# Reading a Nanobody Interface, One Substitution at a Time

Target, a PAS domain-containing protein from Alphaproteobacteria (possibly one domain of it): MANETAAQFSERRMVGRALARWDALRGERRFPNRADCEAFGESGLADNMFLIEVTRNEDHDEVVSSGPTFRSALAIDPVGRKAMKVLPSATERGLSFCRVAAELKKPVADVGQFTNARGEEVLYRSILLPLSDDQENINYLLGAFSYKVAA

Binder, the starting nanobody (VHH): QVQLAESGGGLVQAGGSLRLSCAASGRTDSLDFMGWFRQAPGKERDFVAGIVLVSGSAYYADSVKGRFTITRDNYKNTLYLQMDSLKPEDTAVYYCKGMNFDLSGGDYSYVWGQGTLVTVSS

Structure prediction before any mutation:
């Protein structure tokens, strides 16, 4: 039972690199905008990234693109699905982690464990990185994800 | 370190009101979010209400919306949950939780209070 918890998954380099790139891209602004995200392809991080469109209504927050790492961890294609249905988070039942992250308006890191669609136990680290086209409201969250299948 | 201490639980008639308090001490400036969760016997722990500390924006579970109000007193570092129009289904142990989402905070991301029992009789 759960001796190989998320605390044993020590890989932090992916989310740290994503955070550093996000910070570089925003420069003196509070946030990068949506268009700045194309630069992540150049950084070699694209496989680990995914994108959530944030709306006024949490029912409509949606994964709009994903690299293969997040898809493989979930064992299901997250694109076109509601973020609250696919995003693994440390939050308890009934709290929308995506909405809290959008309100905090800062990078939000997570580490945790879940059972994926294939029945595998997944240990993960993630970060949600806010993007804003108007520098006031968060309209996207750019995610970075790394994981390991527990034995 | 952050410590949380809940109070205000008790026995109340259906339709009545209670006010829960959660006193926070220690490094409270490290928290991003504070909230109330509850666990009924034999059930999982469920979100009730919470506040994003930087903005003061409040969030509520659908089951309590319109009946419960969360507030914070910044001077006292105390989180309050005003519970009105209580129903027997609200019977649970209520826990205060503080959360920090910084990457640099390592693996430590939350702290729980000890819990306070609320019993709503019909």
């Amino acid at each position: 039972m759960a001796n190989e918890t998320a605390a044993q998954f020590s890989e932090r380099r992916m989310v740290g690199r994503a955070l550093a790139r996000w910070d570089a891209l925003r420069g003196e602004r509070r946030f990068p905008n949506r268009a700045d995200c194309e630069a992540f392809g150049e950084s070699g991080l694209a496989d680990n990234m995914f994108l959530i469109e944030v709306t006024r209504n949490e029912d409509h927050d949606e994964v709009v693109s994903s690299g293969p790492t997040f898809r493989s961890a979930l064992a299901i294609d997250p694109v076109g699905r509601k973020a609250m249905k696919v995003l693994p988070s440390a939050t308890e039942r009934g709290l929308s982690f995506c909405r809290v992250a959008a309100e905090l308006k800062k990078p939000v890191a997570d580490v945790g464990q879940f059972t994926n669609a294939r029945g595998e136990e997944v240990l993960y680290r993630s970060i949600l990185l806010p993007l804003s086209d108007d520098q006031e409201n968060i309209n996207y969250l750019l995610g970075a994800f790394s994981y390991k299948v527990a034995a | 370190q952050v410590q949380l201490a809940e109070s205000g639980g008790g026995l109340v008639q259906a339709g009545g009101s209670l006010r829960l308090s959660c006193a926070a001490s220690g490094r409270t400036d490290s928290l991003d979010f504070m909230g109330w969760f509850r666990q009924a016997p034999g059930k999982e722990r469920d979100f009730v209400a919470g506040i994003v500390l930087v903005s003061g924006s409040a969030y509520y579970a659908d089951s309590v919306k319109g009946r419960f109000t969360i507030t914070r007193d910044n001077y006292k570092n105390t989180l309050y949950l005003q519970m009105d129009s209580l129903k027997p289904e609200d019977t649970a142990v209520y826990y205060c939780k503080g959360m920090n989402f910084d990457l640099s905070g390592g693996d430590y991301s939350y702290v729980w209070g000890q819990g306070t029992l609320v019993t709503v009789s019909s």

## The site

PAS domains are widespread sensory modules. Structures and binding effects alike are computed here, with a model's interface score ranking each mutant; nothing is measured, so real binding remains unknown. Residues are numbered sequentially along each chain shown.

The modelled site on the target mixes greasy and charged surface. Leu19, Leu95, Phe97, Val100, Leu104, Val108, Ala109 and Ile127 supply the greasy part; Arg93, Arg99, Glu103, Lys106 and Arg125 supply charge. On the binder, Phe33, Phe47, Phe101 and Leu103 cover hydrophobic target residues. Asp32 and Asp102 form salt bridges with the target's Lys106, and Asp107 forms one with its Arg125. The binder's Ser55 and Ser57 hydrogen-bond to Glu103, while Val52 and Tyr59 pack nearby.

The starting nanobody is the first template. Each mutant is compared with the current template and replaces it only if it ranks higher.

## V52R with D102E

What happens when binder Val52, in CDR2, becomes arginine while Asp102, in CDR3, becomes glutamate? Val52 packs on the target's Glu103 and Leu104; Asp102 pairs with Lys106.

The double mutant ranks far lower, and the template stays. Neither new side chain is placed with confidence. Arginine is bulky and charged beside greasy Leu104, which may hurt, but the pair cannot show which substitution costs more.

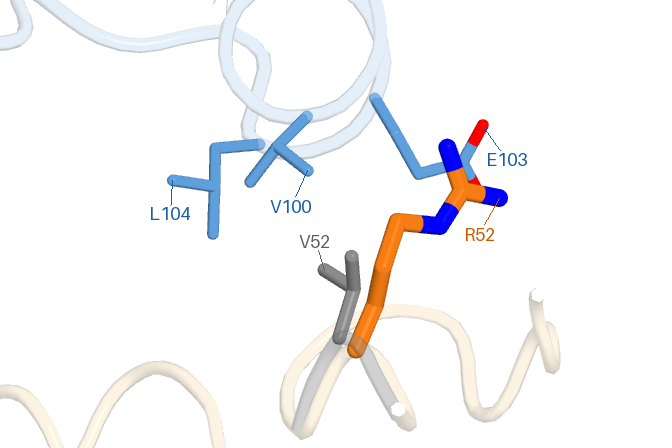
Close-up of V52R laid onto the earlier design's pose, with the old side chain gray, the new one orange and target residues Val100, Glu103 and Leu104 blue. These views use one predicted model apiece and draw its polar contacts as dashes; the discussion ignores those that don't recur across predictions.

## S57I with D107N

Can the binder exchange two polar contacts for an isoleucine and a neutral amide? Ser57, in CDR2, hydrogen-bonds to the target's Glu103, and Asp107, in CDR3, forms a salt bridge with Arg125.

Predicted affinity falls sharply, so both substitutions are dropped. The model gives no trustworthy position for either new residue. Isoleucine cannot offer a side-chain hydrogen bond and asparagine carries no charge, so both original contacts are probably compromised; their separate costs are unknown.

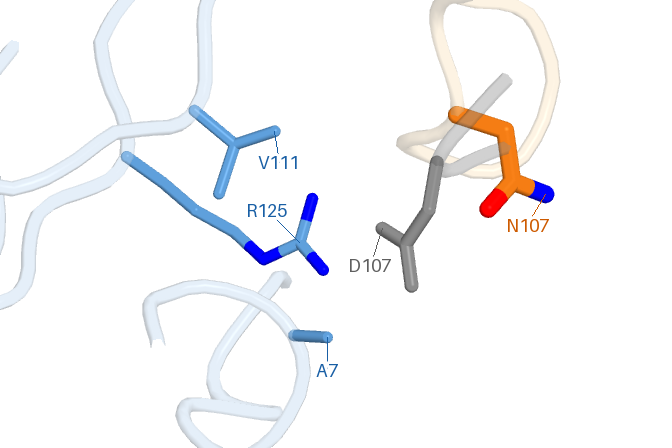
Close-up of D107N laid onto the earlier design's pose, near target residues Ala7, Val111 and Arg125.

## G106Y

Gly106, in CDR3, makes no steady contact with the target. Does a large aromatic side chain find something to hold there?

This mutant is inferior by the score, and glycine remains in the template. Tyr106 has no dependable modelled pose, so the contacts do not explain the drop. One possibility is that the much larger side chain does not fit this version of the interface.

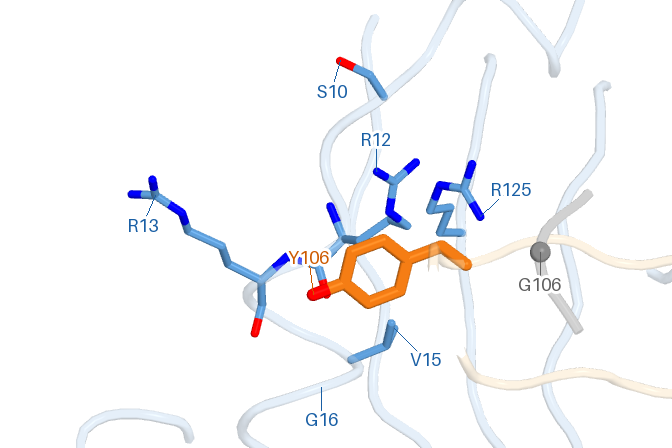
Close-up of G106Y laid onto the earlier design's pose, near target residues Arg12, Val15, Gly16 and Arg125.

## D102E

Aspartate and glutamate carry the same charge. Is one as good as the other at binder position 102, where Asp102 forms a salt bridge with the target's Lys106?

No: the substitution alone is predicted to weaken binding greatly, and Asp102 is kept. Glu102 cannot be placed reliably. Since the charge is unchanged, the longer side chain is the likely problem. This loss also shows that D102E is enough to sink the earlier pair with V52R.

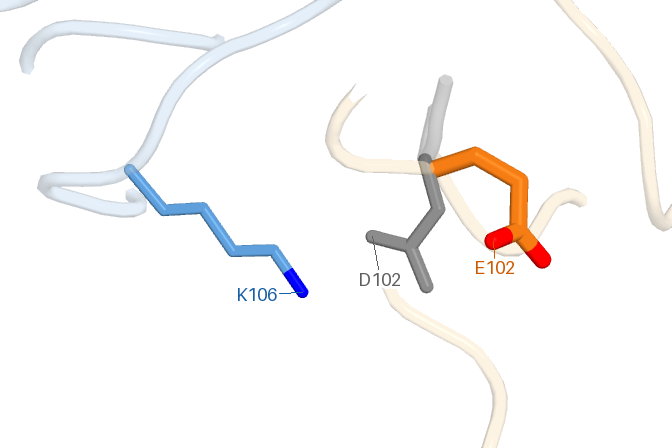
Close-up of D102E, with target residue Lys106.

## F101M with L103V

How much do the exact shapes of two greasy CDR3 residues matter? Phe101 packs on the target's Phe97, Val100, Leu104 and Val108; Leu103 packs on Leu19, Ala109 and Ile127.

The mutant ranks far below the template, which is unchanged. Neither replacement settles into a confident pose. Both remain hydrophobic, so lost aromaticity at 101, lost size at 103, or both may be to blame.

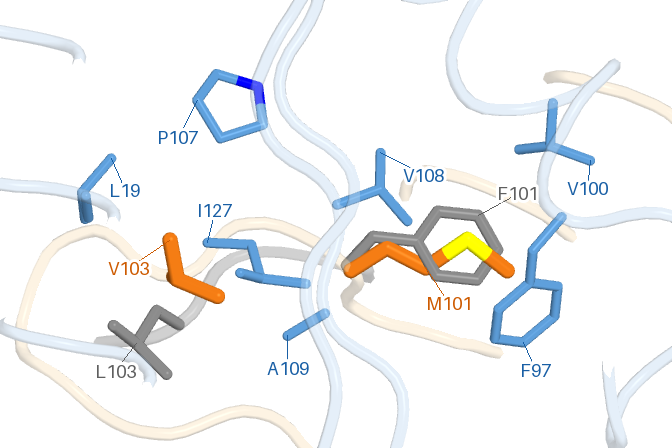
Close-up of F101M and L103V, with target residues Leu19, Phe97, Val100, Leu104's neighbor Val108, Ala109 and Ile127.

## V52I with L103R

Here a slightly larger greasy residue replaces Val52, which packs on the target's Glu103 and Leu104, while arginine replaces Leu103, which packs on Leu19, Ala109 and Ile127. Does the pair help?

It ranks lower, and neither substitution is carried forward. The model is unsure where both new side chains sit. A charged arginine is a poor match for the hydrophobic surroundings of position 103, a plausible reason for the loss, though this mutant does not separate the two effects.

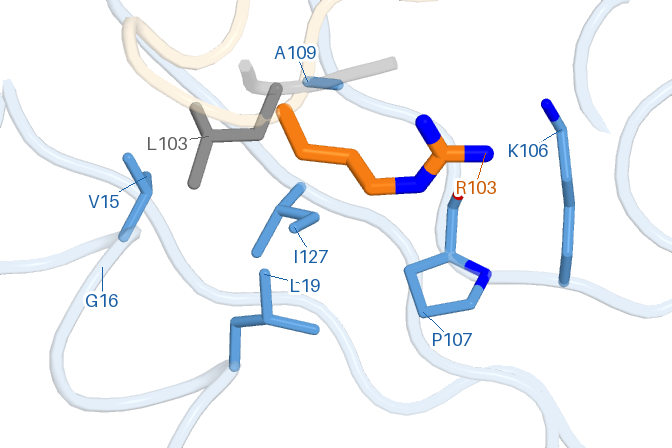
Close-up of L103R laid onto the earlier design's pose, with target residues Leu19, Pro107, Ala109 and Ile127 among those drawn.

## F33H

Phe33, in CDR1, packs on the target's Leu95 and Val100. Will another aromatic ring, histidine, serve equally well?

Predicted affinity drops a long way, so Phe33 stays. His33 has no confident placement. Histidine keeps an aromatic ring but is more polar, which probably suits these two greasy neighbors poorly.

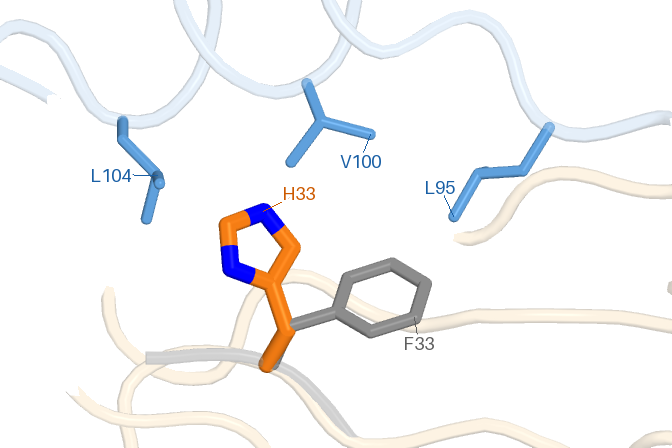
Close-up of F33H laid onto the earlier design's pose, near target residues Leu95, Val100 and Leu104.

## S57R

Binder Ser57 hydrogen-bonds to the target's Glu103. Could a positively charged arginine answer that negative charge better?

By the score it is inferior, and the template keeps serine. No reliable pose emerges for Arg57. Opposite charge alone does not rescue this substitution; arginine's much greater size may be the obstacle.

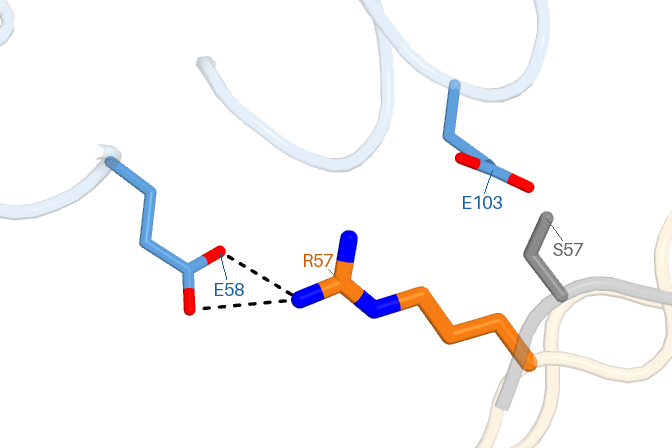
Close-up of S57R, with target residues Glu58 and Glu103.

## Y59P

Tyr59, in CDR2, packs on the target's Arg99 and Glu103. What if proline takes its place?

The mutant is predicted to bind much more weakly, and Tyr59 is retained. Pro59 is not confidently positioned. Proline restricts the backbone, which may disturb the loop as well as removing tyrosine's side chain.

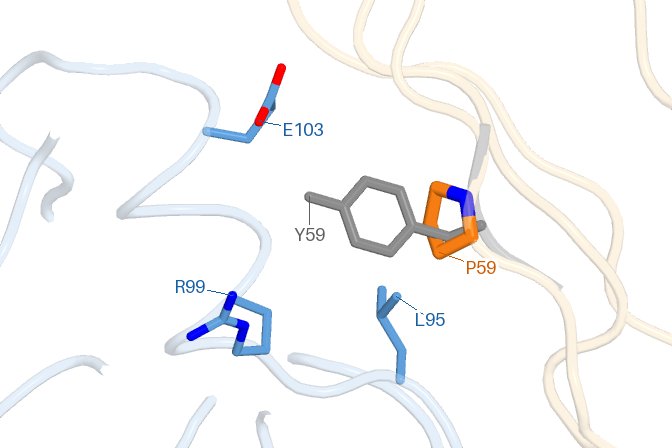
Close-up of Y59P laid onto the earlier design's pose, near target residues Leu95, Arg99 and Glu103.

## V52I

Does one extra methylene help binder position 52, where Val52 packs on the target's Glu103 and Leu104?

Yes, V52I ranks higher and becomes part of the template. Ile52 keeps both contacts and adds Val100, while the binder's Val54 now packs on Leu104. The larger hydrophobic side chain plausibly covers more greasy surface. Because V52I is favorable alone, the earlier loss of V52I with L103R points to the arginine.

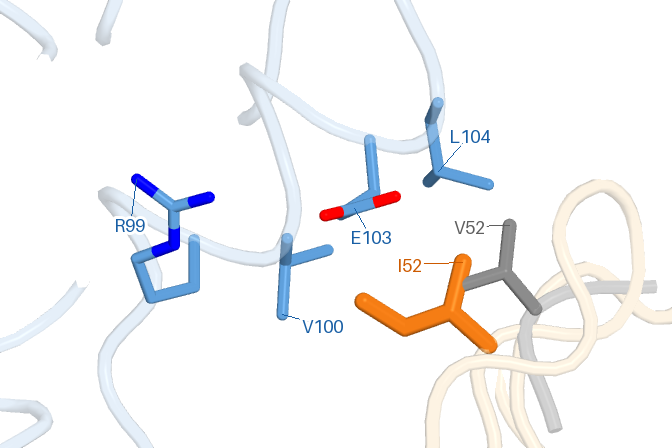
Close-up of V52I, with target residues Arg99, Val100, Glu103 and Leu104.

## I52S

Ile52 now packs on the target's Val100, Glu103 and Leu104. Can small, polar serine hold the same place?

This substitution ranks far lower, leaving Ile52 in the template. Ser52 lacks a confident pose. Serine is both smaller and more polar, so it likely gives up hydrophobic contact.

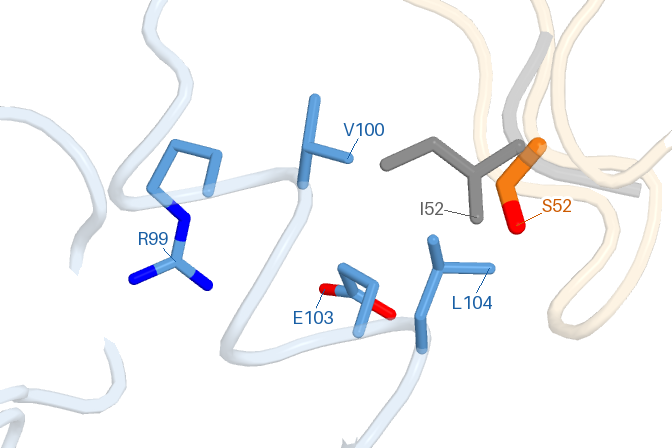
Close-up of I52S laid onto the earlier design's pose, near target residues Arg99, Val100, Glu103 and Leu104.

## V54I with Y59I

What do two isoleucines do in CDR2? In the template, Val54 packs on the target's Leu104, while Tyr59 packs on Arg99 and hydrogen-bonds to Glu103.

The pair is predicted to weaken binding, and neither change is kept. Ile54 has no steady target contact, and Ile59 only grazes Leu95 and Val100. The binder's Ser55 also loses its hydrogen bond to Glu103. Fewer contacts fit the lower rank, but blame cannot be assigned to one substitution.

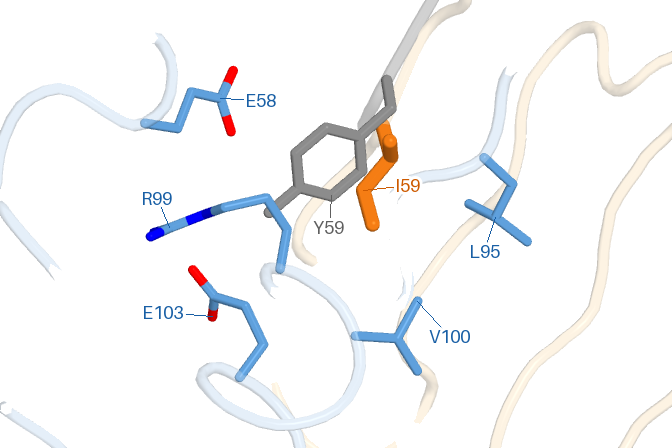
Close-up of Y59I, with target residues Glu58, Leu95, Arg99, Val100 and Glu103.

## V54I with L103R

Does arginine at 103 fare differently beside V54I? Val54 packs on the target's Leu104, and Leu103 on Leu19, Pro107 and Ala109.

The score puts this mutant far below the template, which does not change. Both new residues lack dependable poses. Charge against a mostly greasy surface is again a likely penalty at 103; the share due to V54I is unresolved.

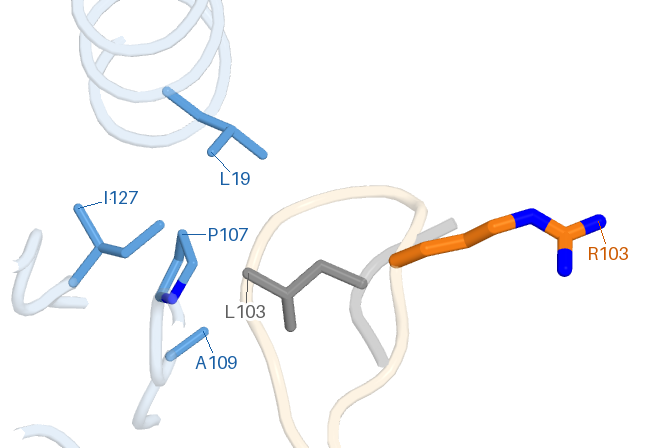
Close-up of L103R laid onto the earlier design's pose, near target residues Leu19, Pro107, Ala109 and Ile127.

## I52T

Threonine is close to valine in size but carries a hydroxyl. Is it a workable substitute for Ile52, which packs on the target's Val100, Glu103 and Leu104?

Predicted affinity falls steeply, and isoleucine stays. The model cannot place Thr52 confidently. Together with the serine result, this suggests that polarity is unwelcome here.

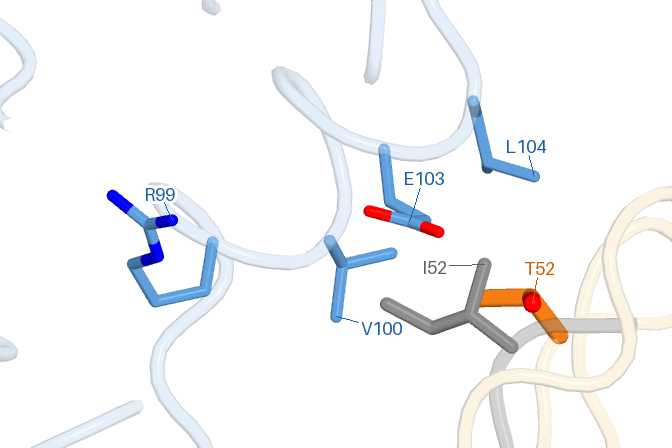
Close-up of I52T, with target residues Arg99, Val100, Glu103 and Leu104.

## Y59I with G106Y

What if the two loops change together? Tyr59 packs on the target's Arg99 and hydrogen-bonds to Glu103, while Gly106 has no steady target contact.

The double mutant is superior by the score, so both substitutions enter the template alongside V52I. Ile59 packs on Arg99 and Val100. Tyr106 packs on Arg12, Val15, Gly16 and Leu19, and its backbone hydrogen-bonds to Arg125.

There are costs: binder Val54 loses Leu104, Ser55 loses its hydrogen bond to Glu103, Asp107 loses a salt bridge with Arg12, and binder Asp62 sits near the like-charged target Asp59. The new packing probably outweighs them. The credit belongs to the pair, since G106Y loses alone in the original template and Y59I loses beside V54I.

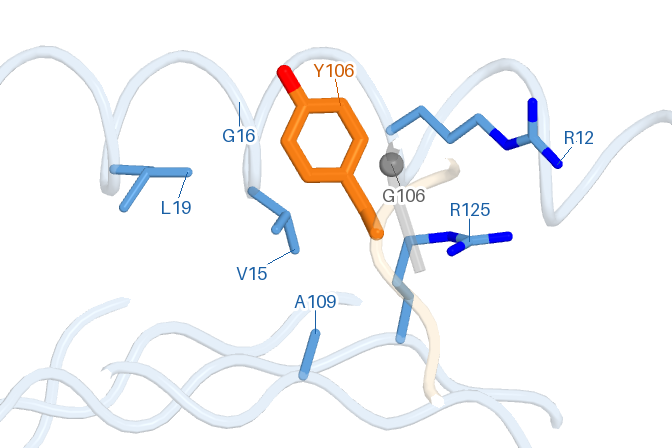
Close-up of G106Y, with target residues Arg12, Val15, Gly16, Leu19, Ala109 and Arg125.

## D107I

Binder Asp107 now packs on the target's Val111. Would a hydrophobic isoleucine be a better partner?

It ranks lower, and aspartate remains. Ile107 still packs on Val111, but the binder's Ile59 loses its packing on Arg99 and Val100. That loss fits the weaker prediction, although the contacts do not explain how a change at 107 affects 59.

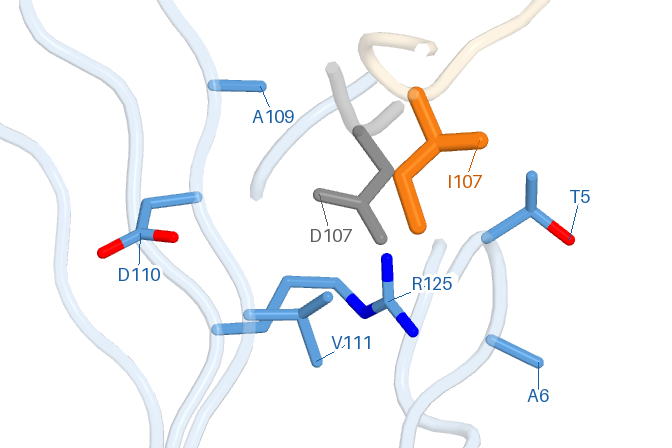
Close-up of D107I, with target residues Ala109, Asp110, Val111 and Arg125 among those drawn.

## I52S with V54I

Can a larger residue at 54 compensate for serine at 52? Ile52 packs on the target's Val100, Glu103 and Leu104, whereas Val54 makes only slight contact with Leu104.

The mutant ranks far lower, and the template stands. Neither new side chain has a confident pose. Loss of greasy bulk at 52 is again the likely reason, with V54I offering no visible rescue.

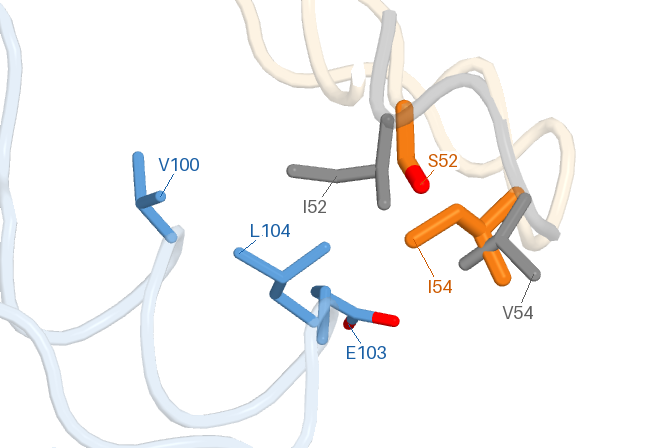
Close-up of I52S and V54I laid onto the earlier design's pose, near target residues Val100, Glu103 and Leu104.

## The resulting design

The overall best design carries V52I, Y59I and G106Y. It ranks far higher than the starting nanobody, with moderate confidence in its predicted interface.

Final binder sequence: QVQLAESGGGLVQAGGSLRLSCAASGRTDSLDFMGWFRQAPGKERDFVAGIILVSGSAIYADSVKGRFTITRDNYKNTLYLQMDSLKPEDTAVYYCKGMNFDLSGYDYSYVWGQGTLVTVSS

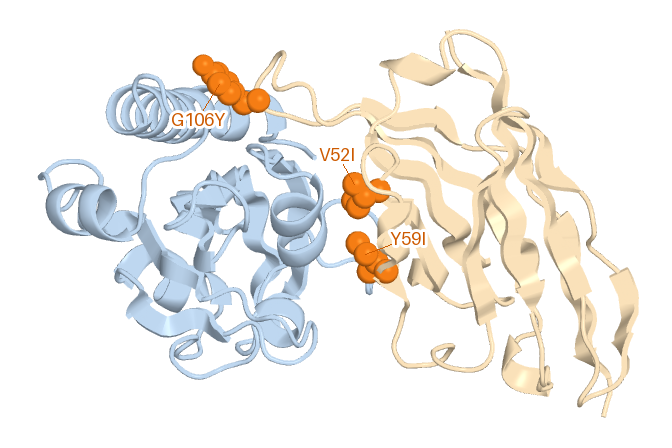
The whole final complex, with the target pale blue, the binder pale orange and the side chains that differ from the start as orange spheres.

## What this target wants from a binder

The predictions favor a greasy core edged with well-fitted polar contacts. At binder position 52, isoleucine suits the target's Val100 and Leu104; valine ranks lower, and serine and threonine much lower. Position 33 favors phenylalanine over histidine. Keep Phe101 and Leu103 against the hydrophobic surface: arginine at 103 is disfavored, while the separate effects of F101M and L103V remain unknown.

Charge needs the right size as well as the right sign. Asp102 is favored opposite the target's Lys106, and the longer glutamate is not. Ser57 is the best choice tested near Glu103; arginine loses there, and isoleucine loses in a pair. Aspartate is favored over isoleucine at 107, but asparagine is tested only alongside S57I.

Positions 59 and 106 call for testing in combination. Isoleucine at 59 and tyrosine at 106 are favored together with Ile52, yet their individual contributions in that setting are unresolved. Proline at 59 is best avoided. V54I appears only in losing combinations, so its own effect is uncertain.